The starting design was a nanobody set against a largely helical face of primosomal protein 1 from Salmonella enterica.

Target sequence: IPCGKFAMYPAWQPDADFQRQAALWGVALREPVTAEELAAFIAYWQAEGKVFHHIQWQQKLARSVQISRSSNGGMPQRDINSVSEPDNHIPPGFRGHHHHHH

Starting nanobody: QVQLQESGGGLVQAGGSLRLSCATSTHLSSLLAVAWFRQAPGKEREFVAVLGIRRGKTDYANSVKNRFTISRDNAKNTVYLQMNSLKPEDTAVYYCAAMERGPDDDGESLKLNWGQGTQVTVSS

Modelled complex:
Amino acid sequence: IPCGKFAMYPAWQPDADFQRQAALWGVALREPVTAEELAAFIAYWQAEGKVFHHIQWQQKLARSVQISRSSNGGMPQRDINSVSEPDNHIPPGFRGHHHHHH
Amino acid sequence: QVQLQESGGGLVQAGGSLRLSCATSTHLSSLLAVAWFRQAPGKEREFVAVLGIRRGKTDYANSVKNRFTISRDNAKNTVYLQMNSLKPEDTAVYYCAAMERGPDDDGESLKLNWGQGTQVTVSS
């Protein structure tokens, strides 16, 4: 991690205890930050080119994730991988029947 | 919150072109940025392109630079991804992401929303 202020970069990661640190800042995250949430945060700020200290970047990430999840009950919007098999591992109700046939 | 609808995916042969659309439920001017990401089966979602709305800044992943172009039509509240010289490696579900200003921030917090995705398949 660079010393002082730095611009966002693709390999940036929050500290390993980020979820715990966020709670100390008043941001209670129900789930860890997802790879998708981190990638979107990095993409925006990398394009903006502004510089902040590592702690400031982490505080921005915490607030951004909290706000983004607020419309989804505190959960990430995309917590399912693209592997969609019709009948495997799907919660009850999946084949509620009108699943045709095909 | 803003809603997003992607369209334009499909099957295309290598070397071909497609244009993806991301229609937003709000004026583009109310967004900070719109981005495209993609996810191949068994892989993590990866960045493709971003358009900053106010200043029109764009950035691209190296793997798509000079082949893909992000653009917008303000009258239609739509952001596009023009994909040229497509390769089998470009096969993925493509997701639009909108980034809004957070409600109580100093103008630098993001509210992120994803679309549902559109499949792009490039055959050799």
């Amino acid at each position: 991690i660079p010393c002082g202020k730095f611009a966002m970069y693709p390999a940036w990661q929050p500290d390993a205890d980020f979820q715990r640190q966020a709670a100390l800042w008043g941001v209670a995250l129900r789930e860890p930050v997802t790879a998708e949430e981190l990638a979107a945060f990095i993409a925006y700020w990398q394009a903006e080119g502004k510089v902040f200290h590592h702690i400031q970047w982490q505080q921005k990430l915490a607030r951004s994730v909290q706000i983004s999840r607020s419309s989804n009950g505190g959960m990430p919007q995309r917590d399912i991988n693209s592997v969609s098999e019709p009948d495997n591992h799907i919660p009850p109700g999946f084949r509620g029947h009108h699943h045709h046939h095909h | 919150q803003v809603q997003l609808q992607e369209s334009g995916g499909g099957l295309v042969q290598a070397g071909g072109s497609l244009r993806l659309s991301c229609a937003t439920s709000t004026h583009l001017s109310s967004l900070l940025a719109v981005a495209w990401f993609r996810q191949a089966p068994g892989k993590e979602r990866e960045f493709v392109a971003v358009l900053g709305i106010r200043r029109g800044k764009t950035d691209y992943a190296n793997s798509v630079k000079n082949r893909f172009t992000i653009s917008r039509d303000n009258a239609k509240n739509t952001v596009y991804l023009q994909m040229n010289s497509l390769k089998p490696e470009d096969t993925a579900v493509y997701y639009c992401a909108a980034m809004e200003r957070g409600p109580d921030d100093d103008g630098e917090s993001l509210k992120l929303n994803w679309g549902q995705g559109t499949q792009v398949t490039v055959s050799s």

Residues are numbered sequentially along each chain, without an antibody numbering scheme. All structures and outcomes here were computed, and none was tested by experiment.

The nanobody sat side-on, using both loops and framework. Its CDR1 residues Leu32 and Ala33 rested on the target's Tyr44, while framework residues Phe37, Arg45, Phe47 and Trp114 lined the same helix from Glu36 to Ala43. In CDR3, Met99 touched the target's Ala40 and Tyr44, Glu108 paired with Lys50 and Lys60, and the stretch from Leu110 to Leu112 made hydrogen bonds to Ser64, Ser68, Ser71 and Gln77. Each variant was compared with the parent sequence, meaning the best design up to that point.

S109Y, in CDR3, left predicted binding unchanged. The serine had only grazed the target's Arg63, Ser64 and Ile67, whereas tyrosine lay against Lys60, Arg63 and Ile67 in a shifted pose. The extra contact brought no net gain, and the serine stayed.

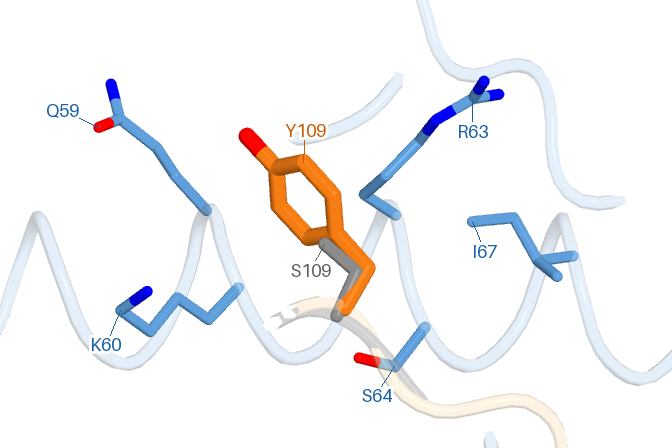
S109Y beside the target's Lys60, Arg63, Ser64 and Ile67, with the old side chain gray, the new one orange and target residues blue. In every panel, a dashed line is a polar contact in that particular model; some don't hold up in repeat predictions, and the text doesn't count them.

R101E, also in CDR3, was expected to enhance affinity and became the parent sequence. Neither residue made a lasting contact with the target. Elsewhere, the binder's Ser109 settled against Arg63 and the Leu110 backbone gained a hydrogen bond to Ser68, while Glu108 left Trp45. The charge reversal may have acted indirectly, through the loop's shape or its attraction to the target's basic residues.

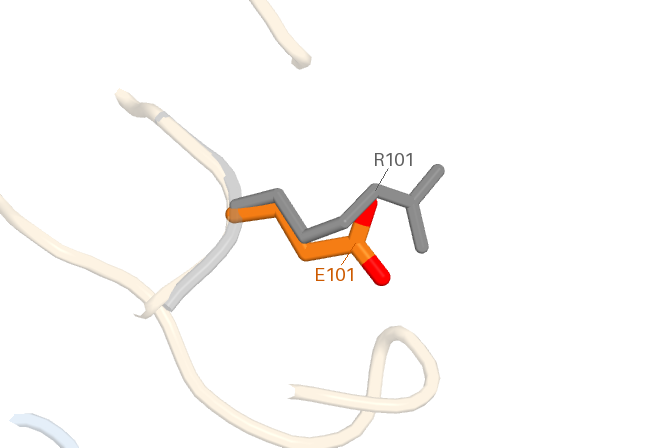
R101E, with the old binder laid onto the new pose and no target residue near enough to draw.

With M99F, predicted affinity rose, and this edit was carried forward too. Phenylalanine met the same target residues as methionine, Ala40 and Tyr44, but a rigid ring probably suited that nonpolar surface better than a flexible chain. The pose moved, with the binder's Leu110 trading Phe41 for Trp45 and Leu112 losing touch with Glu37.

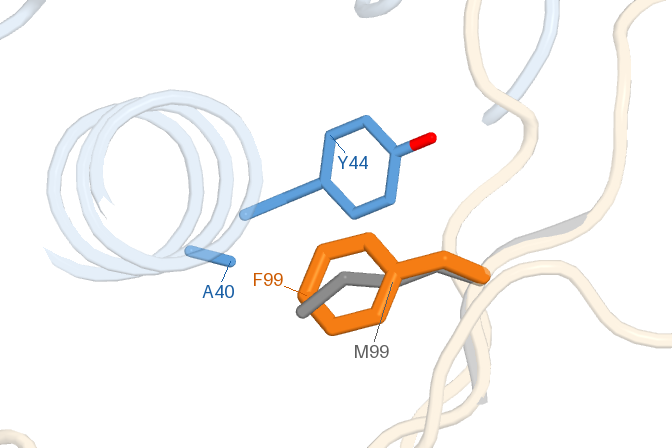
M99F by the target's Ala40 and Tyr44, with the old binder laid onto the new pose.

A33L, in CDR1, was predicted to weaken binding sharply and was dropped. Alanine had sat against the target's Tyr44, and with leucine the complex could not be modelled reliably. The likely explanation was too little room for a branched side chain.

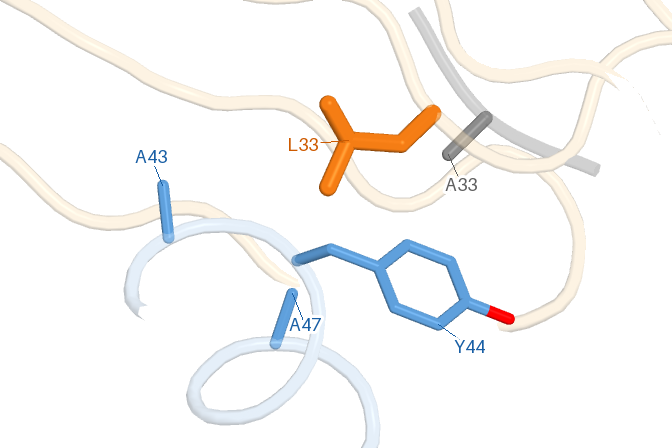
A33L near the target's Ala43, Tyr44 and Ala47.

The CDR2 edit R55L reduced predicted binding and was not kept. In the parent sequence, Arg55 formed a salt bridge with the target's Glu48. Leucine found no stable partner, and the pose shifted. A nonpolar group may have been poorly suited to this polar spot.

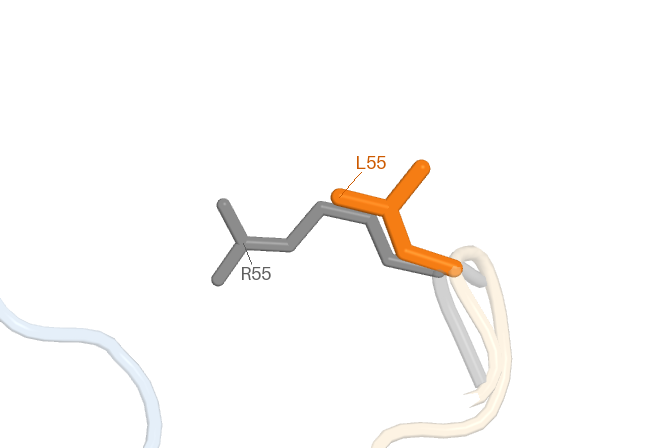
R55L, with the old binder laid onto the new pose and no target residue within drawing range.

R55K made no appreciable difference to predicted affinity, so arginine remained. Lysine preserved the positive charge but did not hold the salt bridge to the target's Glu48. Losing that bridge was therefore unlikely to be the whole explanation for the leucine result.

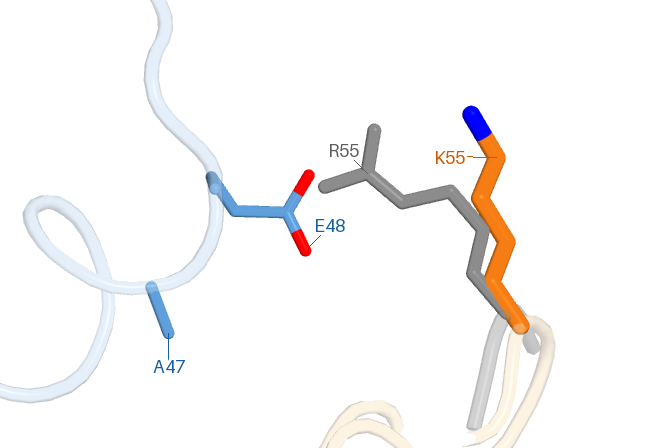
R55K near the target's Ala47 and Glu48.

Predicted affinity fell with L32W in CDR1, and the variant was set aside. Tryptophan still touched the target's Tyr44, as leucine had, but the binder changed position. The bulky ring may have been hard to accommodate without disturbing the fit.

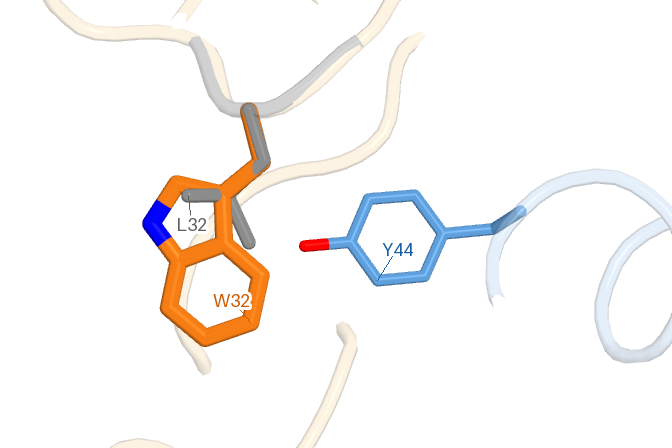
L32W at the target's Tyr44, with the old binder laid onto the new pose.

D59E, in CDR2, was expected to reduce affinity and was also discarded. Both acids merely brushed the target's Gln46 and Ala47. The pose shifted and the binder's Val50 gained contact with Ala47, but these changes offered no clear reason for the loss.

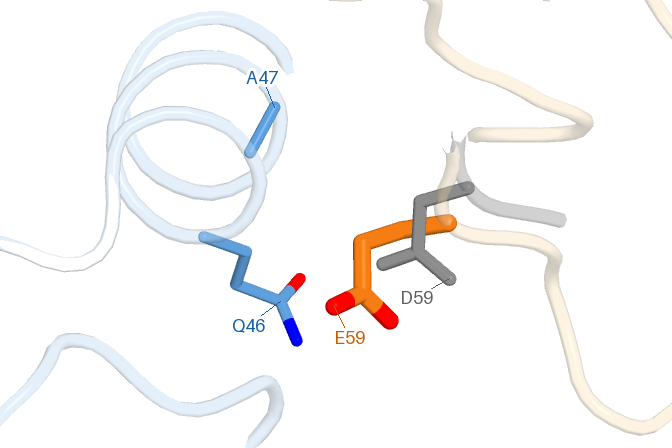
D59E beside the target's Gln46 and Ala47.

For D104E in CDR3, predicted binding was unchanged, and the parent sequence stood. Aspartate had formed a salt bridge with the target's Arg63, which the longer glutamate did not maintain. That pairing apparently contributed little, as is common for salt bridges exposed to water.

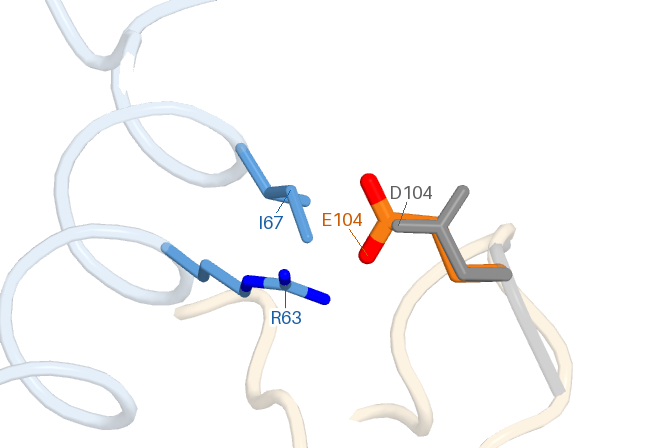
D104E near the target's Arg63 and Ile67.

L112H, near the end of CDR3, left predicted affinity about level and was not adopted. Leucine had touched the target's Ala40, with backbone hydrogen bonds to Ser68 and Gln77. Histidine reached Glu37, Ala40 and Ser68 and added a side-chain hydrogen bond to Ser68, but lost the Gln77 bond. A few contacts formed elsewhere, while the binder's Leu110 lost its bond to Ser68. The cost of burying a polar ring may have offset the wider contact.

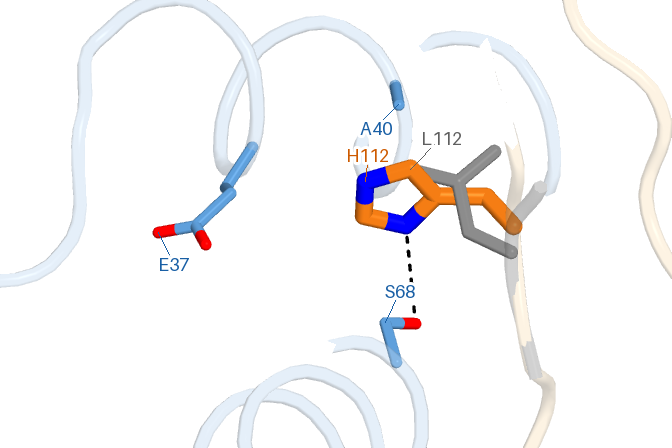
L112H among the target's Glu37, Ala40 and Ser68.

R55Q had little effect on predicted binding, and arginine was again retained. The salt bridge to the target's Glu48 disappeared, the pose shifted, and the binder's Asn113 gained a hydrogen bond to Gln77. Together, the variants at this position suggested that being polar mattered more than being charged.

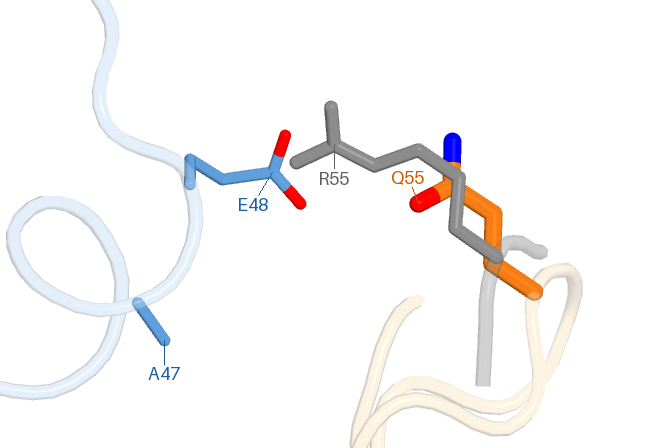
R55Q near the target's Ala47 and Glu48.

L112F was predicted to strengthen binding and joined the parent sequence. Where leucine had rested on the target's Ala40, phenylalanine spanned Glu37, Ala40, Ser64 and Ser68, keeping the backbone bond to Ser68 though not to Gln77. The binder's Tyr95 gained a hydrogen bond to Asn81, and Leu110 lost its bond to Ser68. The ring seemed to fill the space between the two helices without histidine's polarity.

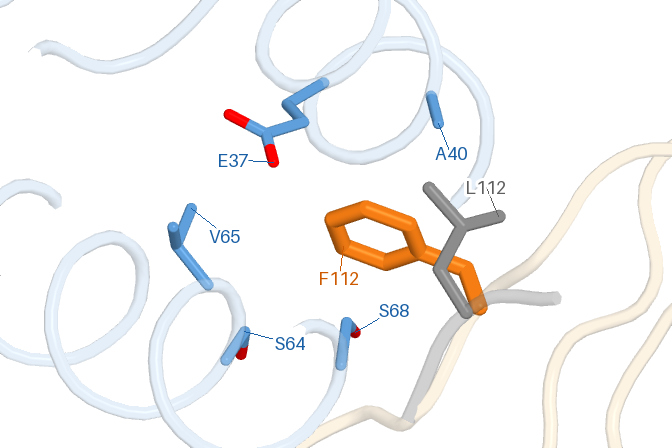
L112F amid the target's Glu37, Ala40, Ser64, Val65 and Ser68.

Predicted affinity held steady with D104H, which was not carried forward. Histidine gave up the salt bridge to the target's Arg63 and put nothing in its place. This agreed with the glutamate variant in suggesting that the bridge was dispensable.

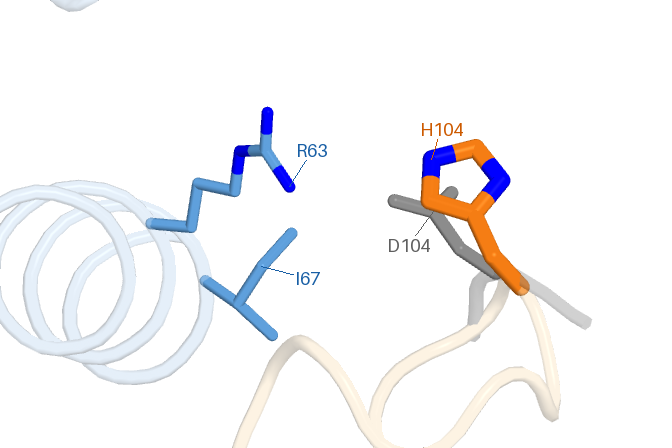
D104H near the target's Arg63 and Ile67.

F112S brought a large drop in predicted affinity, so phenylalanine stayed. Serine hydrogen-bonded to the target's Ser68 through both backbone and side chain, but all the ring's packing was gone. The binder also lost contacts from Lys57 to Ala47, Tyr95 to Asn81 and Trp114 to Gln77. An added hydrogen bond apparently could not make up for an emptied pocket.

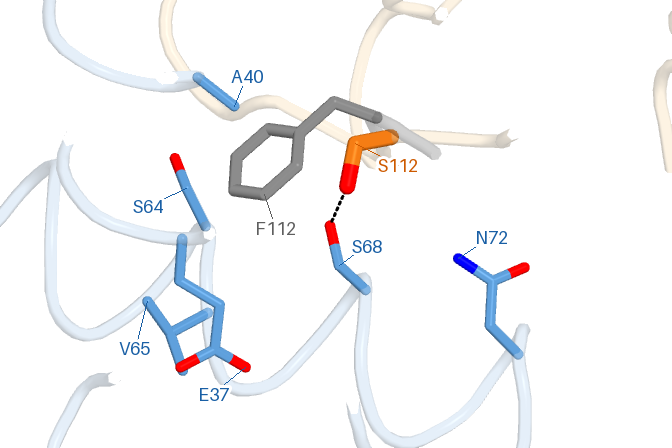
F112S with the target's Glu37, Ala40, Ser64 and Ser68 around it.

Predicted binding improved with G52L in CDR2, giving a new parent sequence. Glycine had made no consistent contact, while leucine reached the target's Tyr44 and Ala47. Covering more of this nonpolar patch seemed to outweigh the loss of contact between the binder's Ser109 and Arg63.

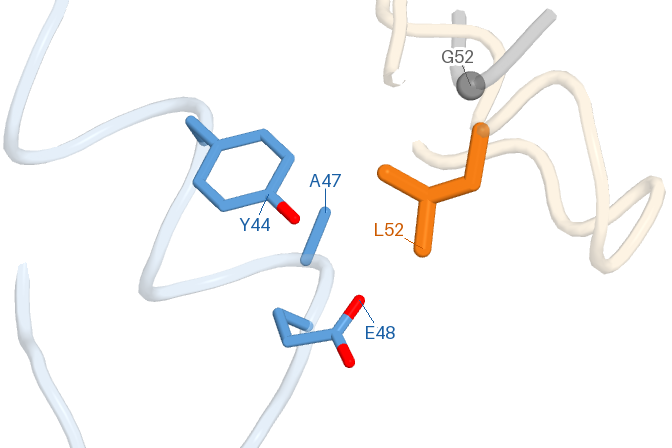
G52L next to the target's Tyr44, Ala47 and Glu48.

F112Q was expected to reduce affinity and was passed over. Glutamine touched the target's Glu37, hydrogen-bonded to its backbone and kept the backbone bond to Ser68, but lost the ring's packing against Ala40 and Ser68. The binder's Glu108 also lost a backbone bond to Lys60. Once more, a polar contact appeared to be a poor substitute for nonpolar bulk here.

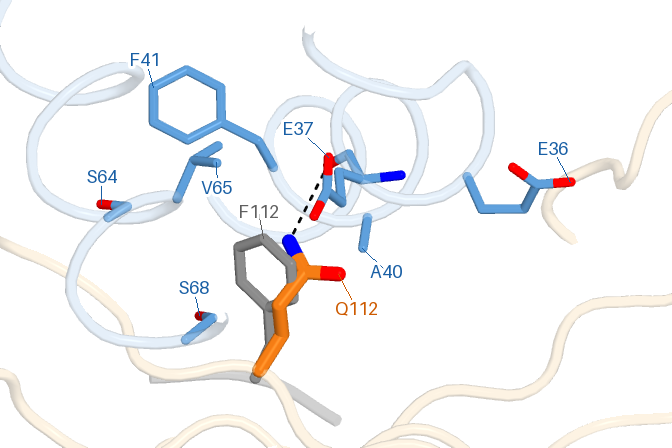
F112Q among the target's Glu37, Ala40, Ser64 and Ser68.

L32I left predicted binding essentially the same, and leucine was retained. Isoleucine lay on the target's Tyr44 just as leucine had, and the binder's Ser109 regained contact with Arg63. The position seemed to accept a similarly sized aliphatic residue more readily than tryptophan.

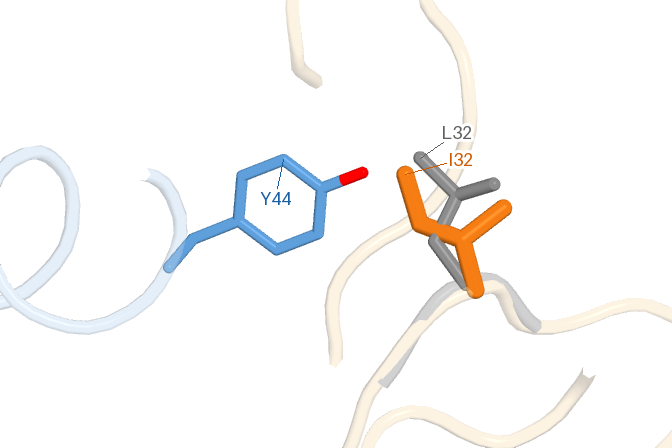
L32I against the target's Tyr44.

With K111P in CDR3, predicted affinity fell steeply, and the edit was rejected. Lysine had lain along the target's Ile67 and hydrogen-bonded to Ser71, but the proline variant yielded no dependable binding arrangement. Besides removing that side chain, proline may have distorted a stretch whose neighboring residues bonded to the target through their backbone.

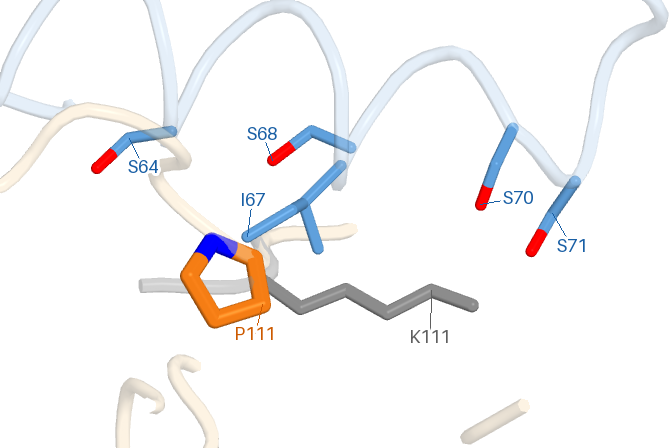
K111P near the target's Ser64, Ile67, Ser68 and Ser71, with the variant laid onto the earlier design's pose.

The best design overall carried G52L/M99F/R101E/L112F. Its predicted binding was far better than that of the starting nanobody, and its interface was modelled with confidence.

Final sequence: QVQLQESGGGLVQAGGSLRLSCATSTHLSSLLAVAWFRQAPGKEREFVAVLLIRRGKTDYANSVKNRFTISRDNAKNTVYLQMNSLKPEDTAVYYCAAFEEGPDDDGESLKFNWGQGTQVTVSS

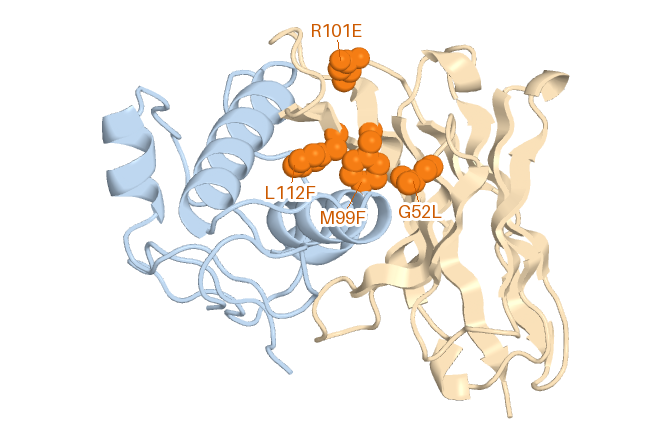
The final complex, with the target pale blue, the binder pale orange and the side chains that differ from the start shown as orange spheres.

For this target, the predictions favored well-fitted nonpolar cover over Ala40, Tyr44 and Ala47. On the binder, that meant phenylalanine at 99, leucine at 52, leucine or isoleucine at 32 and a small alanine at 33, with framework residues Phe37, Phe47 and Trp114 lining the same helix. Position 112 did best with a nonpolar aromatic ring between the target's Glu37, Ala40 and Ser68. Beside it, Leu110 and Lys111 held CDR3 along the helix bearing Ser64 and Ile67, and Glu108 paired with Lys50 and Lys60.

The predictions also preferred glutamate to arginine at binder position 101, aspartate to glutamate at 59, and a polar residue at 55, though the salt bridges from 55 and 104 could each be lost at little cost. They argued against extra bulk at 32 or 33, leucine at 55, proline at 111, and trading the ring at 112 for a small or polar side chain, even one offering another hydrogen bond.